Biochemist: The binder covers a surface of helices and loops, rich in arginine, on threonylcarbamoyl-AMP synthase from Ferrovum.

The target is: MDARTRGLRTFLDKGGLVAYPTRAVYGLGCDPENHLALRALLRLKSRPVHKGLIVVADRRDLLRRFHAPLSAEEEARLQARWPGGHTWLVPARQPLTTWLRGRKRGGEGDLRPRIALRQDDYAPLARLCRRLNMALVSTSANRSGGKPLKTTRACRQAFGSRVRVIWGRCQANARPSTVADLITGRVTRV

The starting 65-residue minibinder is: MEEFKLIVEEEDAEKVIEFIRKNWPDVEVRKAENKKKGYVDVVIRAESNEELDKVVFEAIQHLNQ

Modelled complex:
């Protein structure tokens, strides 16, 4: 881990917020297990706690701690879409995910609480997670109610010194990730 | 004093406030207006970040029951 990456990891460990390129727009995130960071993120976004947050990583193992145990069939289904631009709603590991999951619940036949997870393969994002050796919270990079931001310059202008902004590019005309419930198969975003 | 504004749906505010007052009588908690229709702030003030974190964490757990 080089000095720049070590500095960013320390910043995140201390509750720092980061804006980073994702496929469609810049993401705004933090260490998913740092409660000071989560409070700062929710405050910056003016986000109701019931909406929940997505957790992203480059590797499957970084996401295991956030969900309840899965069957072999469920794991196979999950890995049929991962890594990729797909978010799974999976049974949430409790109480670890209290700050993260919001009030997402399953549907018919399985009402267990859900958390939104994605093993993403978008190269700038995957590289960032790999170099940091950590998962990140992911939400759109915008101030309360504003349009999601797509450039490094826009993020620096919008957030100032509150957020460390990672240089990178989003893909032109890219769509947001698809979203589906792992257990019930319900699709919530195409 | 440390403060956090927990944004909740209007219908959940009293449930959360009652829970906090019952379990931490020395923590300051009040309802405040939020600009988003249908939402309110539950404003929580505690002496330390550790206490504030515990209060908010348990409040979220209670809200999600």
């Amino acid at each position: 881990m080089d000095a720049r990456t070590r500095g960013l990891r320390t910043f995140l460990d201390k509750g720092g917020l980061v804006a980073y390129p994702t496929r469609a727009v810049y993401g705004l995130g933090c260490d998913p297990e740092n409660h000071l960071a989560l409070r700062a993120l929710l405050r910056l976004k003016s986000r109701p706690v019931h909406k929940g947050l997505i957790v992203v990583a480059d590797r499957r193992d970084l996401l295991r701690r956030f969900h309840a145990p899965l069957s072999a069939e469920e794991e196979a289904r999950l890995q049929a879409r991962w890594p990729g631009g797909h978010t799974w709603l999976v049974p949430a590991r409790q109480p670890l995910t209290t700050w993260l999951r919001g009030r997402k619940r399953g549907g018919e036949g399985d009402l267990r609480p859900r958390i939104a997870l994605r093993q993403d393969d978008y190269a700038p994002l995957a590289r960032l997670c790999r170099r940091l050796n950590m998962a990140l919270v992911s939400t759109s990079a915008n101030r309360s109610g504003g349009k999601p931001l797509k450039t490094t310059r826009a993020c620096r202008q919008a957030f100032g010194s509150r957020v460390r902004v990672i240089w990178g590019r989003c893909q032109a005309n890219a769509r947001p990730s698809t979203v589906a419930d792992l257990i019930t198969g319900r699709v919530t975003r195409v | 004093m440390e403060e956090f504004k927990l944004i909740v749906e209007e219908e959940d505010a009293e449930k959360v406030i009652e829970f906090i007052r019952k379990n931490w009588p020395d923590v300051e908690v009040r309802k405040a207006e939020n600009k988003k229709k249908g939402y309110v702030d539950v404003v929580i003030r505690a002496e330390s970040n550790e206490e504030l974190d515990k209060v908010v964490f348990e409040a979220i757990q209670h809200l999600n029951q």

What kind of evidence do we have?

Structural biologist: Every structure and outcome is computed, with designs judged at their predicted interface, and none is measured. Each variant is compared with the parent, the best design so far.

Biochemist: What does p.Leu6Ala do? Leu6, in the binder's first strand, rests against target Val49.

Structural biologist: The predicted effect is neutral, and the parent stays. Alanine only grazes Val49, so that side-chain contact seems to contribute little.

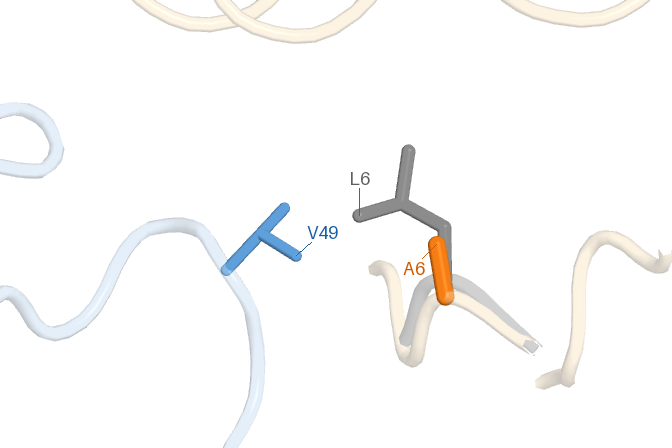
The p.Leu6Ala substitution beside target Val49, with the old side chain gray, the new one orange and target residues blue. Here and below, any dashes link polar atoms that lie close in one sampled model; the text follows the consensus of the predictions, so the two can differ.

Biochemist: And p.Leu63Glu, in the second helix? Leu63 hydrogen-bonds through its backbone to target Arg103.

Structural biologist: It is predicted to weaken binding greatly. Glutamate forms a salt bridge with Arg103, but binder Ile7 loses its backbone hydrogen bond to target Val49. The new charge pair may come at the expense of the strand's fit.

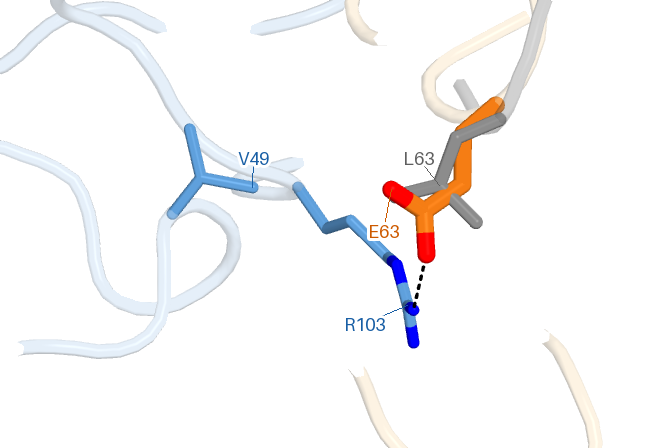
The p.Leu63Glu substitution with target Val49 and Arg103.

Biochemist: What about p.Leu6Phe/p.Ile7Leu/p.Ile60Lys? Besides their Val49 contacts, Ile7 lies along target Ser46, Arg47 and Pro48, and Ile60, in the second helix, meets target Thr98 and Trp99.

Structural biologist: That scores far below the parent. Phe6 and Leu7 keep the old contacts, while Lys60 leaves Thr98 and hydrogen-bonds to the target backbone at Val49, Lys51 and Arg101. Putting a charge in a largely nonpolar spot could be costly, though the substitutions can't be separated.

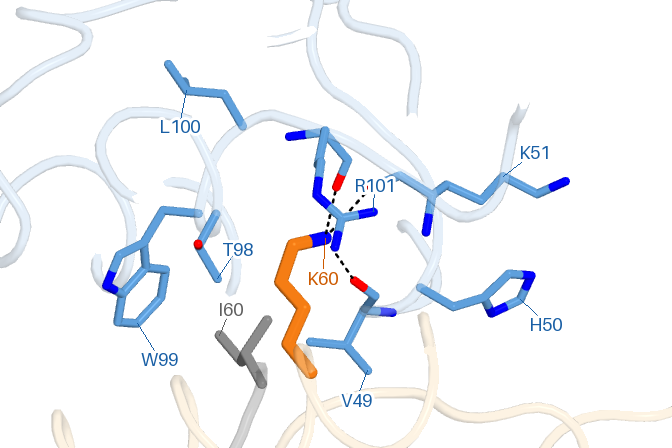
The p.Ile60Lys substitution amid target Val49, Thr98, Trp99 and their neighbors.

Biochemist: Take p.Lys36Arg/p.Leu52Asn/p.Asp53Gln. Loop residue Lys36 hydrogen-bonds to the target's Ser46 backbone. In the second helix, Leu52 touches target Arg39 and Asp53 hydrogen-bonds to target His35.

Structural biologist: Predicted affinity is much lower. The variant can't be placed reliably on the target, so there are no contacts to explain why.

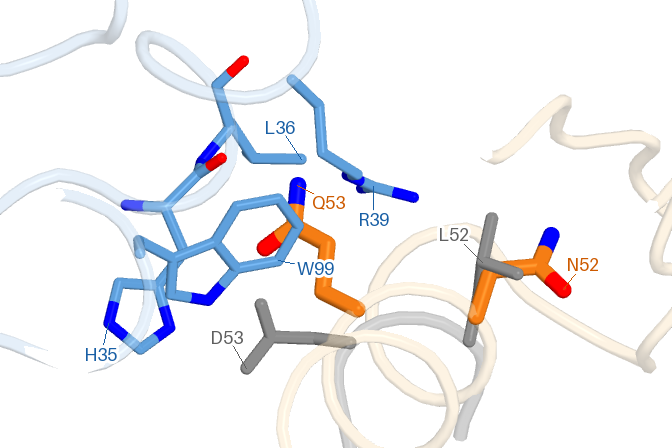
The p.Leu52Asn/p.Asp53Gln substitutions laid onto the parent's pose, near target His35, Leu36, Arg39 and Trp99.

Biochemist: How does p.Asn64Asp fare? Asn64, ending that helix, hydrogen-bonds to the target's Gly102 backbone and, through its own backbone, to target Arg105.

Structural biologist: It scores below the parent. Aspartate keeps the Arg105 bond and pairs with target Arg101, but loses Gly102. Unlike asparagine, its side chain can't donate a hydrogen bond, which may account for the drop.

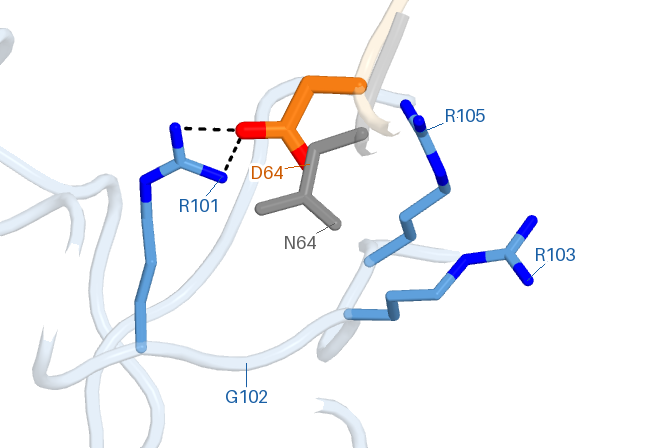
The p.Asn64Asp substitution with target Arg101, Gly102, Arg103 and Arg105.

Biochemist: And p.Gln65Asn? The binder's last residue just brushes target Arg105.

Structural biologist: Predicted affinity is essentially unchanged, so Gln65 stays. Asparagine finds no lasting contact, and there was probably little to lose.

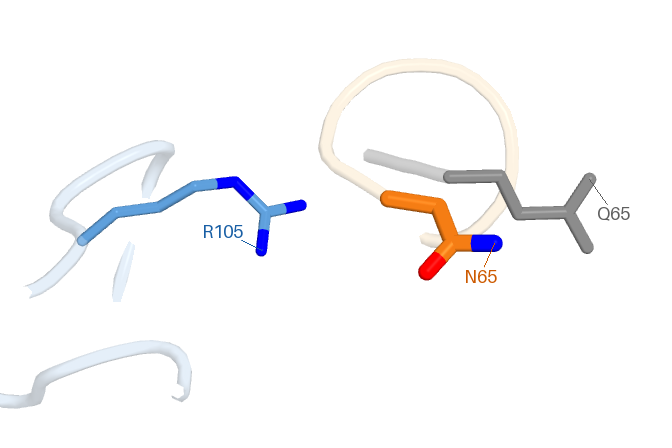
The p.Gln65Asn substitution near target Arg105.

Biochemist: What happens with p.Phe57Ser? Phe57, in the second helix, presses against target His35, Pro95, Thr98 and Trp99.

Structural biologist: It is predicted to strengthen binding and becomes the parent. Serine trades that packing for a hydrogen bond to Trp99. Elsewhere, binder Asp41 gains a salt bridge with target Arg43. A small polar side chain may let the binder settle more comfortably than the ring does.

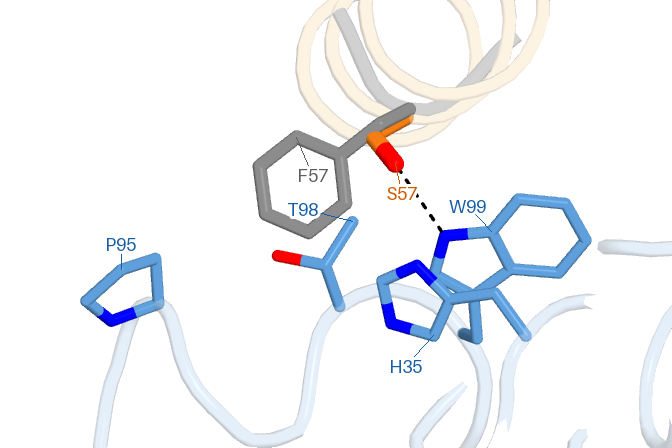
The p.Phe57Ser substitution with target His35, Pro95, Thr98 and Trp99.

Biochemist: On that parent, what about p.Ile60Met? Isoleucine still sits among target Val49, Thr98 and Trp99.

Structural biologist: The predicted effect is strongly negative, and no dependable binding mode emerges. Methionine is hydrophobic too, so isoleucine's compact, branched shape may be what matters.

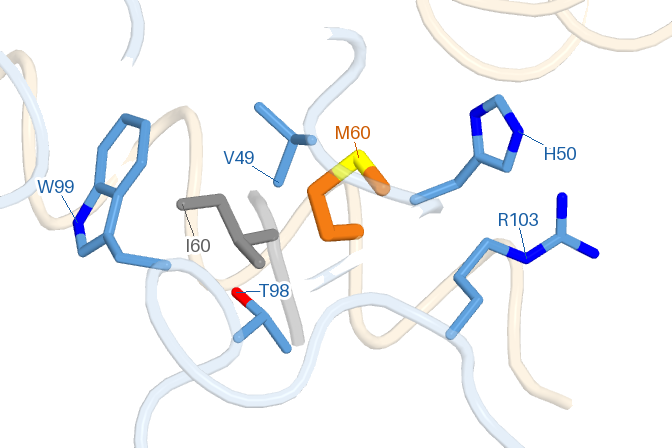
The p.Ile60Met substitution with target Val49, His50, Thr98, Trp99 and Arg103.

Biochemist: And p.Asp53Leu, at the residue hydrogen-bonded to target His35?

Structural biologist: It scores well below the parent. Leucine touches His35 and target Trp99 but can't form the hydrogen bond. Nonpolar contact seems a poor replacement for a short polar side chain here.

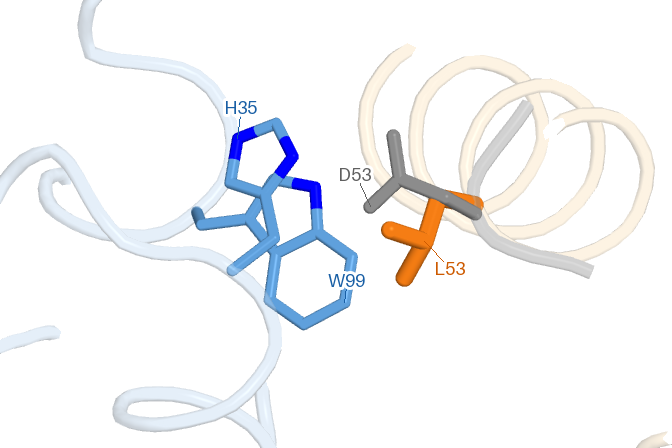
The p.Asp53Leu substitution beside target His35 and Trp99.

Biochemist: What does p.Ser57Arg do, given the serine's hydrogen bond to target Trp99?

Structural biologist: Predicted affinity falls sharply. Arginine lies against target Thr98 without that bond, and binder Phe4 and Lys5 lose hold of target Arg43. As with phenylalanine, bulk may be the trouble, and positive charge is unlikely to suit such a basic surface.

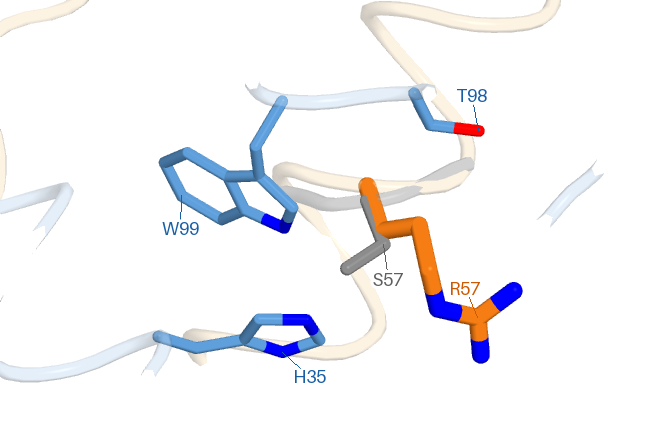
The p.Ser57Arg substitution with target His35, Thr98 and Trp99.

Biochemist: Consider p.Phe4Val, in the first strand. The ring nestles against target Arg39, Leu42 and Arg43.

Structural biologist: It is predicted to weaken binding severely, and the model gives no trustworthy placement. Valine may be too short to fill the space between the leucine and the arginine stems.

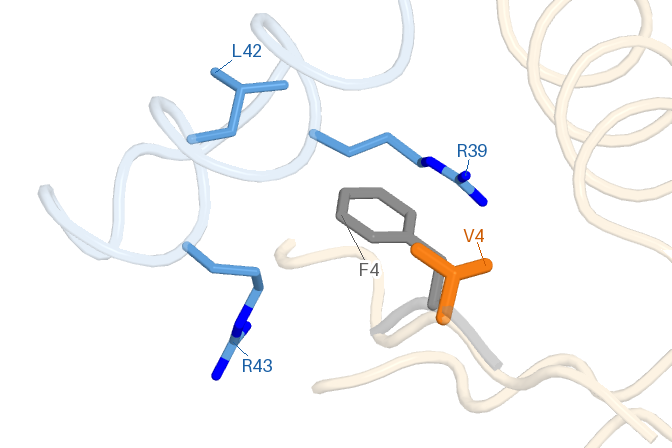
The p.Phe4Val substitution laid onto the parent's pose, by target Arg39, Leu42 and Arg43.

Biochemist: What about p.Lys5Pro/p.Ile7Val/p.Leu63Val? Lys5 touches target Arg43 and bonds to it through the backbone. Ile7 contacts target Arg43 and Ser46 through Val49, and Leu63 has its backbone bond to target Arg103.

Structural biologist: This scores above the parent and replaces it. Pro5 still touches Arg43, but the backbone bond now comes from binder Glu3. Val7 leaves Arg43 and keeps the rest, Val63 retains its bond, and binder Asn34 gains one to Ser46. Proline may stiffen the strand, and losing lysine may ease repulsion, but no single substitution can be credited.

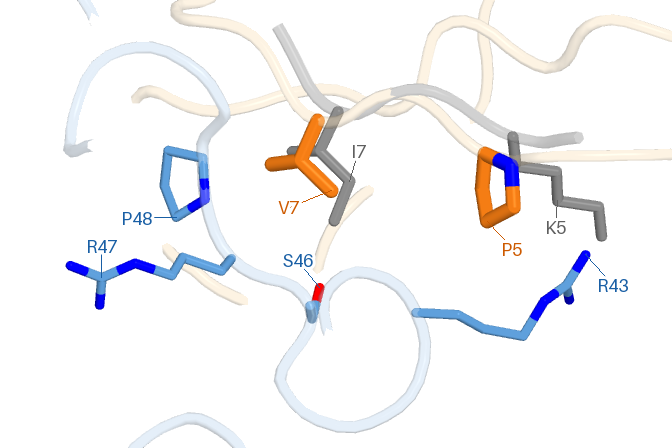
The p.Lys5Pro/p.Ile7Val substitutions with target Arg43, Ser46, Arg47 and Pro48.

Biochemist: How does p.Asp53Asn compare? Aspartate still touches and hydrogen-bonds to target His35.

Structural biologist: It scores about level with the parent, which stays. Asparagine remains against His35 but hydrogen-bonds to target Arg39 instead. Size and polarity appear to count for more than charge.

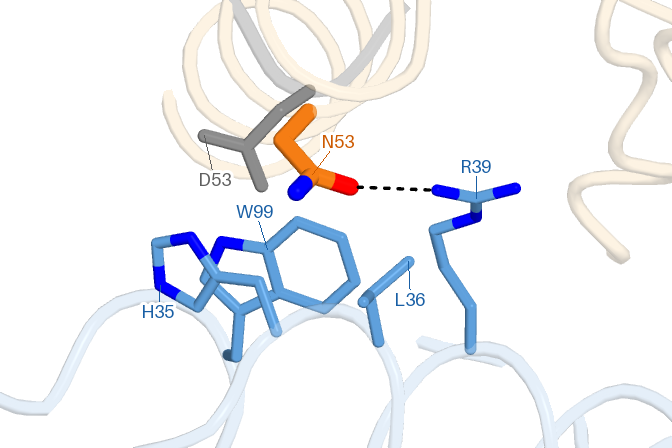
The p.Asp53Asn substitution with target His35, Leu36, Arg39 and Trp99.

Biochemist: And p.Phe4Trp/p.Asn34Lys/p.Ile60Trp? Phe4 now contacts target Arg39 and Leu42, loop residue Asn34 bonds to target Ser46, and Ile60 meets target Val49, Thr98 and Trp99.

Structural biologist: Predicted affinity is far lower. The binder shifts, Trp4 swaps Leu42 for target Arg43, and Lys34 has no stable partner. Trp60 hydrogen-bonds to Thr98 and reaches target Arg103. The larger rings may force the move, though the blame can't be assigned to any one change.

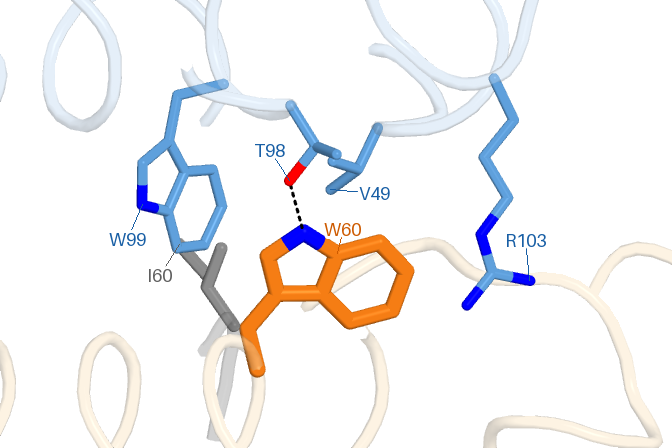
The p.Ile60Trp substitution with target Val49, Thr98, Trp99 and Arg103, the parent laid onto the new pose.

Biochemist: What does p.Asp53Gln do by itself, at that contact with target His35?

Structural biologist: The predicted effect is large and negative. Glutamine abandons His35 and hydrogen-bonds to target Thr97 and Trp99. Binder Val7 loses its backbone bond to target Val49, and binder Glu9 its salt bridge to target Arg103. The extra length probably pulls the binder out of register.

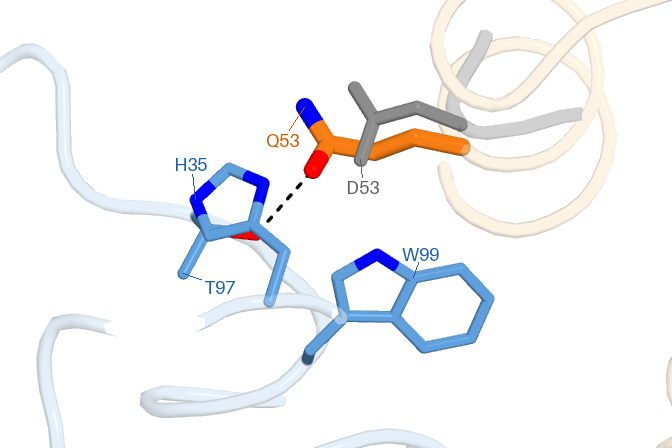
The p.Asp53Gln substitution with target His35, Thr97 and Trp99, the parent laid onto the new pose.

Biochemist: Which design is best overall?

Structural biologist: The one carrying p.Lys5Pro/p.Ile7Val/p.Phe57Ser/p.Leu63Val. It scores far above the start, and its interface is predicted with confidence.

Its sequence is: MEEFPLVVEEEDAEKVIEFIRKNWPDVEVRKAENKKKGYVDVVIRAESNEELDKVVSEAIQHVNQ

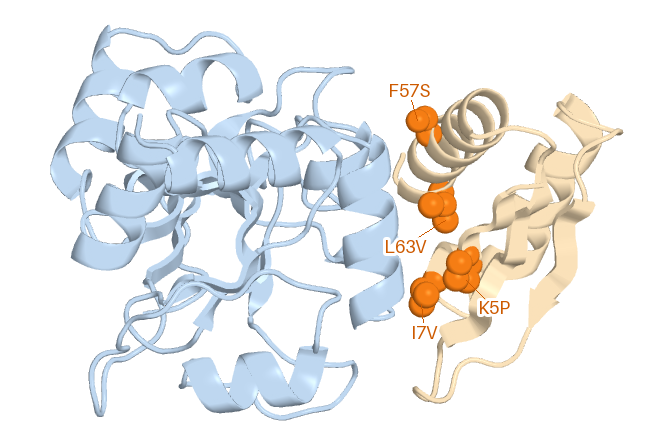
The final complex, with the target pale blue, the binder pale orange and side chains that differ from the start as orange spheres.

Biochemist: So what does this target want from a binder?

Structural biologist: The predictions favor a strand and a helix sharing the interface. In the strand, Phe4 fits against target Arg39 and Leu42, Val7 pairs backbone to backbone with target Val49, and Glu9, along with Asp12 in the first helix, offsets target Arg103. The second helix does best with a short polar residue at 53, serine at 57 facing target Trp99, isoleucine at 60 and asparagine at 64. Positions 6 and 65 tolerate shorter side chains.

The models argue against valine at 4, leucine or glutamine at 53, bulk at 57 and longer residues at 60. Acids at 63 or 64 also score worse despite forming salt bridges, so even on this arginine-rich surface, fit appears to matter more than added charge.